# Mutational notes on a minibinder against a PemK/MazF family toxin

The target is a type II toxin-antitoxin system PemK/MazF family toxin from *Clostridium perfringens*.

Target sequence: MARKIDTRFKRGDVLLIDLGQEVKGSEQKGKRPCVVISNNRGNGFSPVLTVLSITSQQKAAIPTHVEIEKSLENGLTYDKSLVLAEQVRTISKERVIRKFGTLSEDDMQKVDKAIMKSLFN

Starting binder sequence: DEEDEDEKIFKKLEKEFEKIIKEFAEDEDESKEDLQRKMVHAMIDFMTEYGMGFDEVKPALRKVAKKFLQ

Here is the predicted structure of the unmutated complex.
């Protein structure tokens, strides 16, 4: 069976995703904005995406939380949001509801550093 | 022994990490930050390709990091 390249998603995309109703500690649930951190090859061929949750709630200032300001390009509605780099999720593309926009390269570099701190801290 | 598919995937990931570390040792211009970034990206690529969760791959990353990065 020949695979088709899926062009809907790329690294940095901000998507509304249904994370489900399961609650484990401080994990995010329900329909939430998330940022795609998987690369474009995986995004084209895999049935899943690897994402980080985004919240508008104020949380402790720690190195794995990245503050993002809303912009026309990223489509976020609150003035400030946090990307939670410690909450890495691999989710089915079927859970994606819609696309809000895309984070800037500068913001994605901050996200990369936060993921590294989560893993190598 | 019948869960060997996951073990085979973990060994592929560890082999990829070892390749990245070997290339880092051979490249005088590459920083430790660049090495860590490559390892994170490889981990994310494997999670996406094989549908693995973060908790499943994190031990493999840390096992190789402990062995080589100290």
């Amino acid at each position: 069976m020949a695979r088709k390249i899926d062009t809907r998603f790329k690294r940095g995309d901000v998507l509304l995703i249904d994370l489900g109703q399961e609650v484990k500690g401080s994990e995010q649930k329900g329909k939430r904005p998330c940022v795609v951190i998987s690369n474009n090859r995986g995004n084209g061929f895999s049935p899943v995406l690897t994402v980080l949750s985004i919240t508008s709630q104020q949380k402790a200032a720690i190195p794995t939380h990245v503050e993002i300001e809303k912009s026309l390009e990223n489509g976020l509605t609150y003035d400030k949001s946090l990307v939670l780099a410690e909450q890495v999720r691999t989710i089915s593309k079927e859970r994606v509801i819609r696309k809000f926009g895309t984070l800037s390269e500068d913001d994605m570099q901050k996200v990369d550093k936060a993921i590294m701190k989560s893993l190598f801290n | 022994d019948e869960e060997d598919e996951d073990e085979k995937i973990f060994k592929k990931l560890e082999k990829e990490f070892e390749k990245i570390i070997k290339e880092f040792a051979e490249d005088e211009d590459e920083s430790k930050e660049d090495l860590q970034r490559k390892m994170v990206h490889a981990m994310i690529d494997f999670m996406t390709e094989y549908g693995m969760g973060f908790d499943e791959v994190k031990p493999a990353l840390r096992k190789v990091a402990k062995k080589f990065l100290q």

All structures and binding effects described here are computed predictions; none has been measured.

## M43V/G51N/K58Y

This triple variant of the starting design, the first running best, is predicted to destabilize the complex strongly, and the starting design is kept. Met43, in the binder's helix 2, rests against the target's Leu119. Gly51, in the loop after that helix, only grazes Val48 and Thr90, while Lys58 in helix 3 also lies along Leu119. With all three mutations, the model no longer places the binder with confidence, so no new contacts can be read. Valine is shorter than methionine and may reach Leu119 less well, but the three changes cannot be separated here.

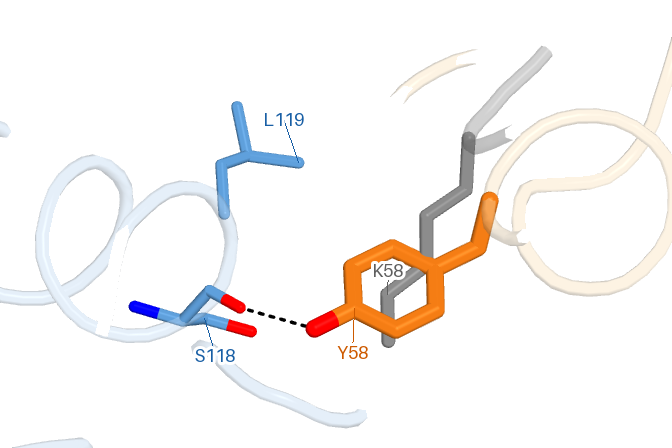
Close-up of K58Y, with the old side chain in gray, the new one in orange and the target's Ser118 and Leu119 in blue. Each close-up shows one of several predicted models, with close polar atoms joined by dashes; the discussion ignores those that don't recur across predictions.

## M43Q

This single mutation is also a much poorer predicted binder than the running best, which remains the starting design. Met43 covers the target's Leu119 in helix 2; once it is glutamine, the predicted placement of the binder becomes unreliable. The two side chains are similar in length, so the likely problem is polarity: glutamine's amide gains little from facing a greasy leucine. Because nothing else changes, the loss belongs to this position.

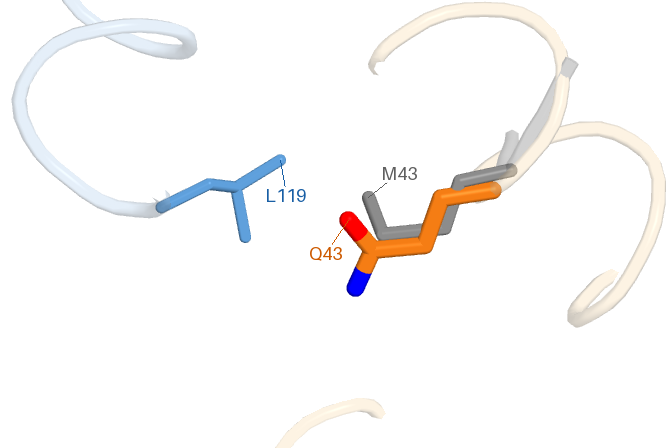
Close-up of M43Q beside the target's Leu119.

## K58E/Q70N

This variant is predicted to bind about as well as the running best, so the starting design is still carried forward. Lys58, in helix 3, loses its contact with the target's Leu119 when it becomes glutamate, which touches nothing on the target consistently. Gln70, at the binder's far end, has no lasting target contact before or after its change to asparagine. The lysine's contact with Leu119 therefore seems to contribute little, perhaps because a charged side chain gains only modestly from lying against a leucine.

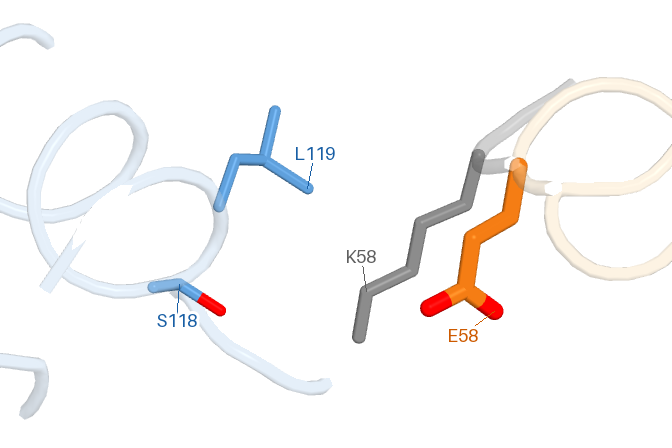
Close-up of K58E near the target's Ser118 and Leu119.

## V40P/M43S/T48V

These three helix 2 mutations together put the variant far behind the running best in the prediction, and the starting design stays. Val40 sits among the target's Ile115, Met116, Leu119 and Phe120, and Met43 covers Leu119. Thr48 touches Ser38 and Gly42, hydrogen-bonds to Thr50, and makes a backbone hydrogen bond to Ser46. None of this survives in a trustworthy predicted pose. Proline disrupts helices, serine is too small and polar to replace methionine, and valine cannot hydrogen-bond through its side chain; any of these could contribute, and the variant does not say which matters most.

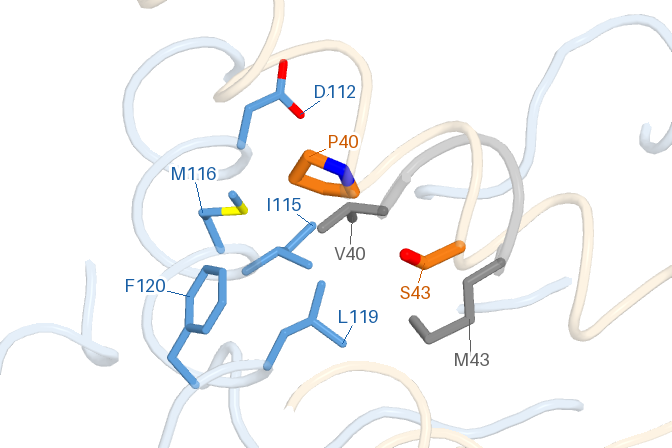
Close-up of V40P and M43S with the target's Asp112, Ile115, Met116, Leu119 and Phe120.

## V40T

Taken alone, this mutation leaves predicted binding essentially unchanged, and the running best is not replaced. Threonine keeps the contacts of Val40 with the target's Ile115, Met116 and Leu119 but gives up the one with Phe120. Nearby, the binder's Ile44 picks up a contact with Ile115. Threonine is close to valine in size, which probably explains why the helix still fits this surface.

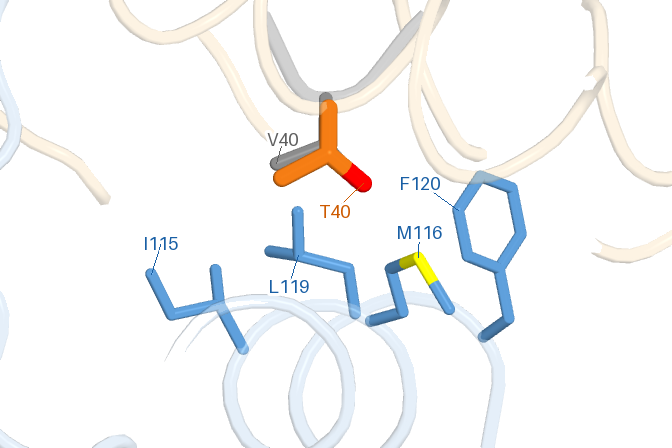
Close-up of V40T with the target's Ile115, Met116, Leu119 and Phe120.

## D4E/V40T/M52L

This variant ranks level with the running best, so the starting design is retained again. Residue 4, in the loop at the start of the binder, has no stable target contact as aspartate or glutamate. Thr40 behaves as it does alone, losing Phe120 while Ile44 gains Ile115. Residue 52, in the loop after helix 2, hydrogen-bonds to the target's Thr90 through its backbone, and leucine preserves that bond. The likely reason for the small effect is that charge is kept at position 4 and hydrophobic character at position 52.

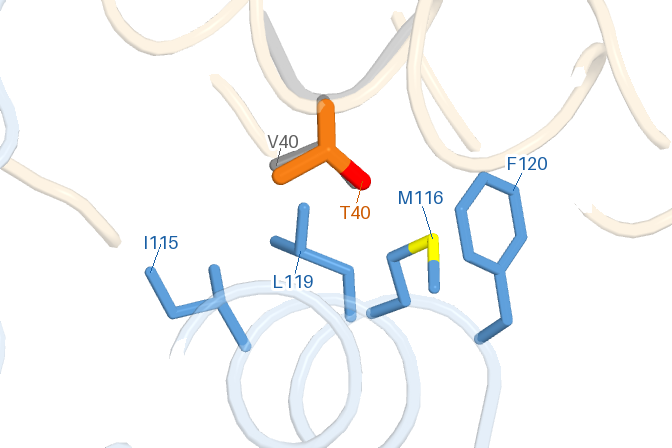
Close-up of V40T, from the variant that also carries D4E and M52L, with the target's Ile115, Met116, Leu119 and Phe120.

## M43F/R62M

The pair is a poorer predicted binder than the running best, and the starting design holds its place. Met43 lies on the target's Leu119, while Arg62 in helix 3 only brushes Ser118 and Leu119. With both replaced, the predicted pose is too uncertain to interpret. Phenylalanine is hydrophobic like methionine but bulkier and more rigid, which may suit the space over Leu119 less well; the loss of arginine's charge could also contribute.

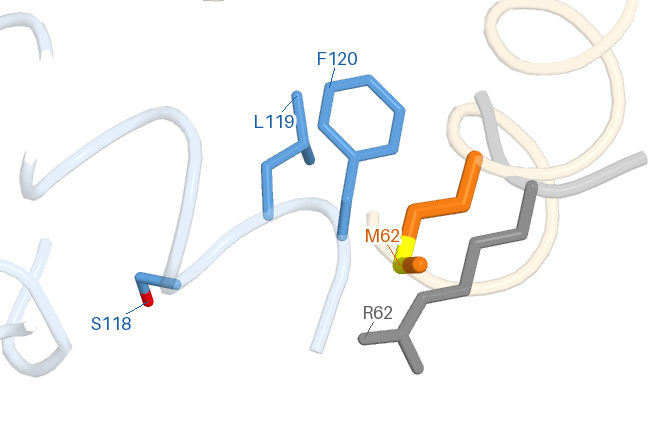
Close-up of R62M with the target's Ser118, Leu119 and Phe120.

## M47L/T48Q/K58T

This variant ranks lower than the running best, and the starting design goes forward unchanged. Met47, in helix 2, touches the target's Val88. Next to it, Thr48 contacts Ser38 and Gly42 and bonds to Ser46 and Thr50, while Lys58 lies over Leu119. The binder's predicted position is no longer dependable after the changes. Glutamine is larger than threonine and may crowd the compact site near Gly42, but no single mutation can be blamed.

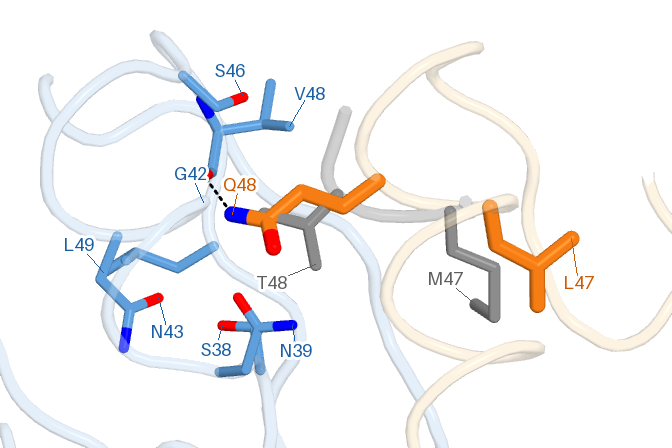
Close-up of M47L and T48Q with the target's Ser38, Asn39, Gly42, Asn43, Ser46, Val48 and Leu49.

## V40T/G51A/M52L

This combination is predicted to stabilize the complex plainly, and it becomes the running best. Thr40 again loses Phe120 but keeps Ile115, Met116 and Leu119, with Ile44 gaining Ile115, and Leu52 retains the backbone hydrogen bond to Thr90. The new feature is Ala51, whose contact with the target's Val48 is firmer than glycine's passing one. Alanine's added methyl group offers a small hydrophobic surface, a plausible source of the gain. V40T and M52L also appear together in the neutral variant with D4E, which points toward G51A without isolating it.

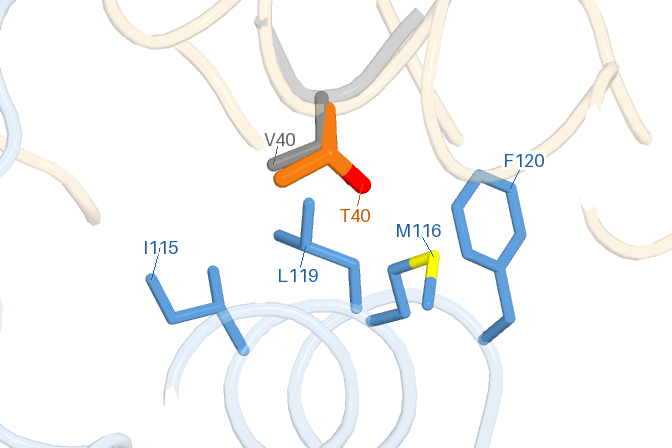
Close-up of V40T, from the variant that also carries G51A and M52L, with the target's Ile115, Met116, Leu119 and Phe120.

## K58E

On the new background, this mutation comes out far ahead in the prediction and gives the next running best. The contacts do not explain why. Lys58 already has no lasting hold on the target in this background, and neither does Glu58; meanwhile the binder's Phe54 loses its contact with Val88. The same mutation, paired with Q70N in the starting design, makes almost no difference, so its benefit may depend on the surrounding sequence.

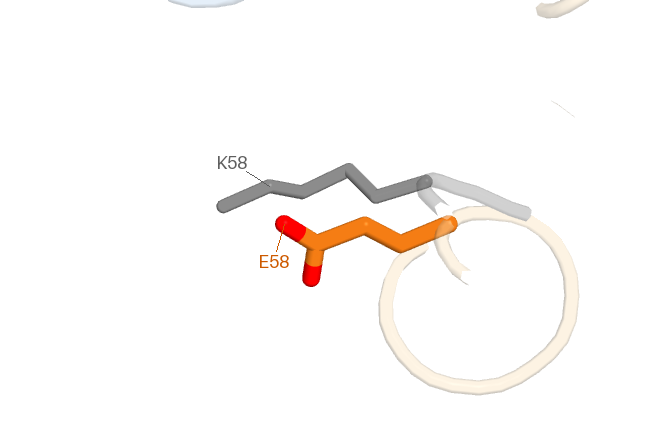
Close-up of K58E, where no target residue is close enough to be drawn.

## Q36Y/I44Y

Two tyrosines in helix 2 are predicted to destabilize the complex severely, so the running best with Glu58 is kept. Gln36 touches the target's Phe120, and Ile44 fits among Ile37, Ser38, Thr50 and Ile115. No reliable pose remains after the double change. Tyrosine is much larger than isoleucine, so crowding at position 44 is a reasonable suspicion, although Q36Y may share the blame.

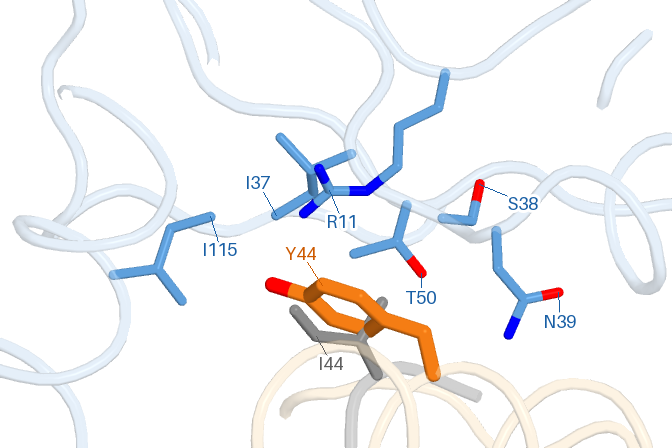
Close-up of I44Y with the target's Arg11, Ile37, Ser38, Asn39, Thr50 and Ile115.

## M43I

This lone mutation is a far poorer predicted binder, and the running best does not change. Here the pose can still be read: Ile43 merely skims the target's Leu119, which Met43 covers properly. Arg62 also loses its side-chain hydrogen bond to the backbone of Leu119, and a new contact between the binder's Met47 and Thr90 does not make up for it. Isoleucine is hydrophobic but shorter than methionine, so insufficient reach is the probable cause.

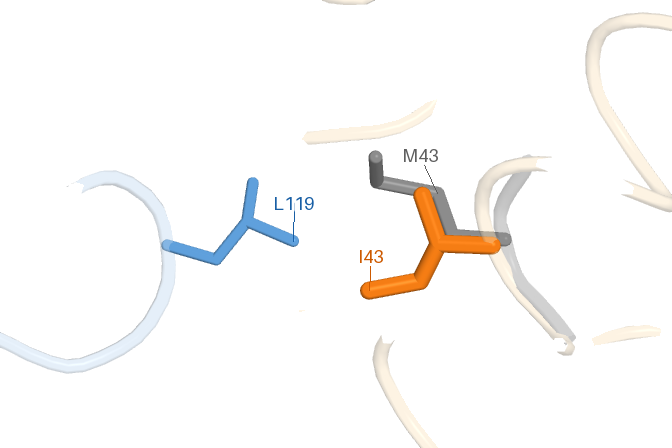
Close-up of M43I beside the target's Leu119.

## Q36K

This mutation is predicted to be nearly neutral, and the running best stays in place. Lys36 keeps the contact that Gln36 makes with the target's Phe120. Around it, the binder's Glu33 gains Met116 and Ala65 gains Phe120, yet these additions bring no predicted benefit. Both side chains are long and flexible, which may be why either can lie beside Phe120.

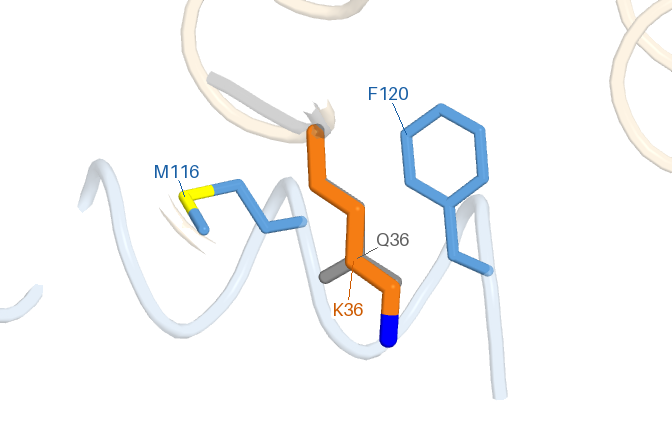
Close-up of Q36K with the target's Met116 and Phe120.

## E33D/M43Q/I44V

This trio ranks far lower than the running best, which is retained. Glu33 lightly meets the target's Lys113 and Met116, Met43 covers Leu119, and Ile44 sits among Ile37, Ser38, Thr50 and Ile115. The altered helix has no well-defined predicted position on the target. M43Q alone is similarly damaging in the starting design, so its polarity offers a likely explanation; what E33D and I44V add is unknown.

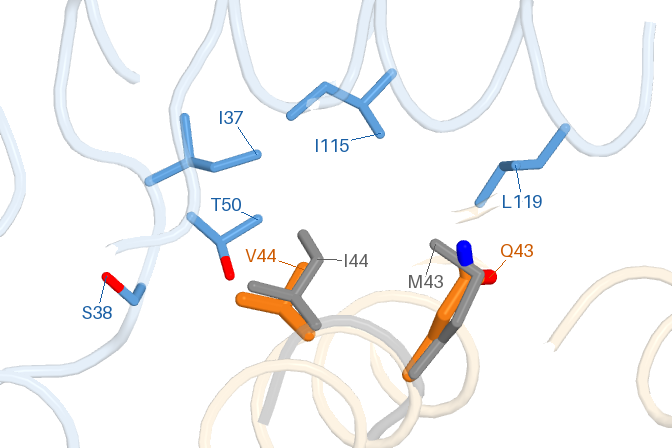
Close-up of M43Q and I44V, with the variant laid onto the earlier design's pose, near the target's Ile37, Ser38, Thr50, Ile115 and Leu119.

## H41W/M47F/L69F

The three mutations together are predicted to weaken binding greatly, leaving the running best as it was. His41 hydrogen-bonds to the target's Asp112, Met47 touches Val88, and Leu69, near the end of helix 3, rests on Phe120. The prediction no longer settles on a credible arrangement for any of them. Each replacement brings in a bulky aromatic ring, so crowding is a fair inference, but the effects are not separable.

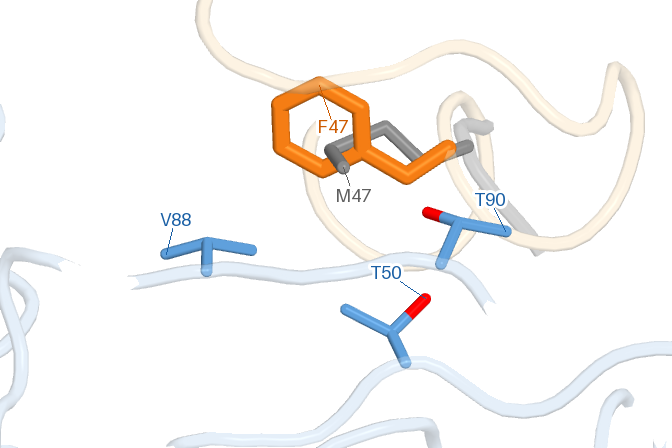
Close-up of M47F with the target's Thr50, Val88 and Thr90.

## F10L/E18I

This pair is a better predicted binder by a plain margin and becomes the running best. Both positions lie in helix 1, and neither has a stable target contact before or after the change. The interface contacts therefore offer no explanation. An effect within the binder itself is possible, but nothing here demonstrates it or divides the gain between the two mutations.

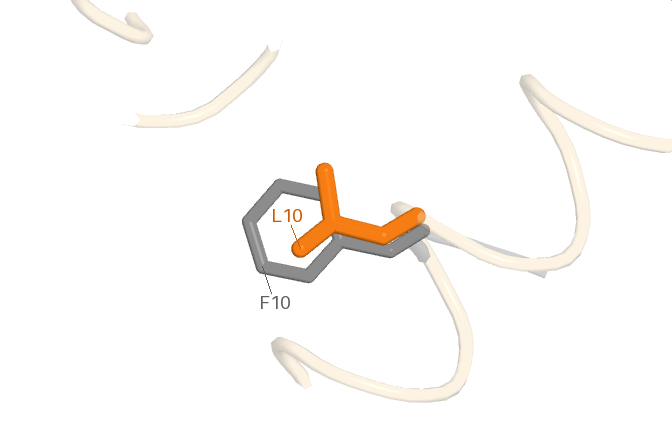
Close-up of F10L, where no target residue is close enough to be drawn.

## V57S

This single change in helix 3 puts the variant far behind in the prediction, and the running best with Leu10 and Ile18 stands. Val57 has no lasting contact with the target, yet replacing it with serine leaves the binder without a dependable pose. Serine is smaller and polar, so the mutation may weaken hydrophobic packing inside the binder rather than remove anything from the interface.

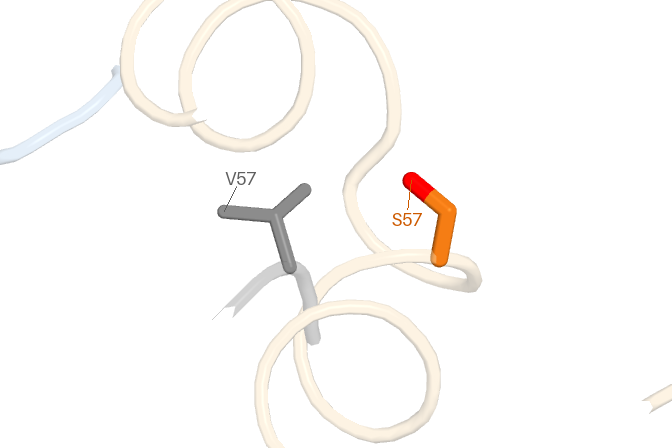
Close-up of V57S, with the variant laid onto the earlier design's pose and no target residue close enough to be drawn.

## The final design

The overall best is the starting design with F10L/E18I/V40T/G51A/M52L/K58E. It is predicted to bind far better than the starting design, with a confidently modelled interface.

Final binder sequence: DEEDEDEKILKKLEKEFIKIIKEFAEDEDESKEDLQRKMTHAMIDFMTEYALGFDEVEPALRKVAKKFLQ

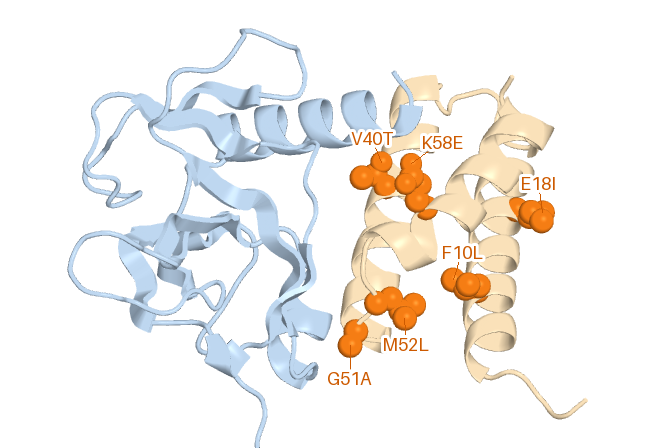
The whole final complex, with the target in pale blue, the binder in pale orange and the side chains that differ from the start as orange spheres.

## What this target wants from a binder

The predictions favor a binder whose helix 2 carries most of the interface, supported by helix 3 and the loop between them. The clearest requirement is methionine at position 43, over the target's Leu119. Glutamine and isoleucine both fail there as single mutations, and valine, serine and phenylalanine fail in combinations. A long, flexible, hydrophobic side chain fits all of these results.

Position 44 appears to want a medium-sized hydrophobic residue among Ile37, Ser38, Thr50 and Ile115. Tyrosine and valine appear there only in failed combinations, so the limits are uncertain. Met47 beside Val88 and Thr48 beside Ser38, Gly42, Ser46 and Thr50 are also best left alone, with the same reservation. His41 and Arg37 both engage Asp112 in the final model, which suggests a place for polar or positively charged groups, though Arg37 is never varied.

Other positions are more forgiving. Valine and threonine are equivalent at position 40, and glutamine and lysine at position 36. Position 52 accepts leucine while its backbone bonds to Thr90. Alanine at 51 is promising for its contact with Val48, but its benefit is not isolated. Glutamate at 58 ranges from neutral to strongly favorable depending on background, without a contact to explain it.

The predictions advise against polar or shorter replacements for Met43, and they give reason for caution with proline or bulky aromatics in helix 2. They also warn against judging a residue by target contact alone: Val57 touches nothing on the toxin, yet changing it to serine is predicted to be very costly.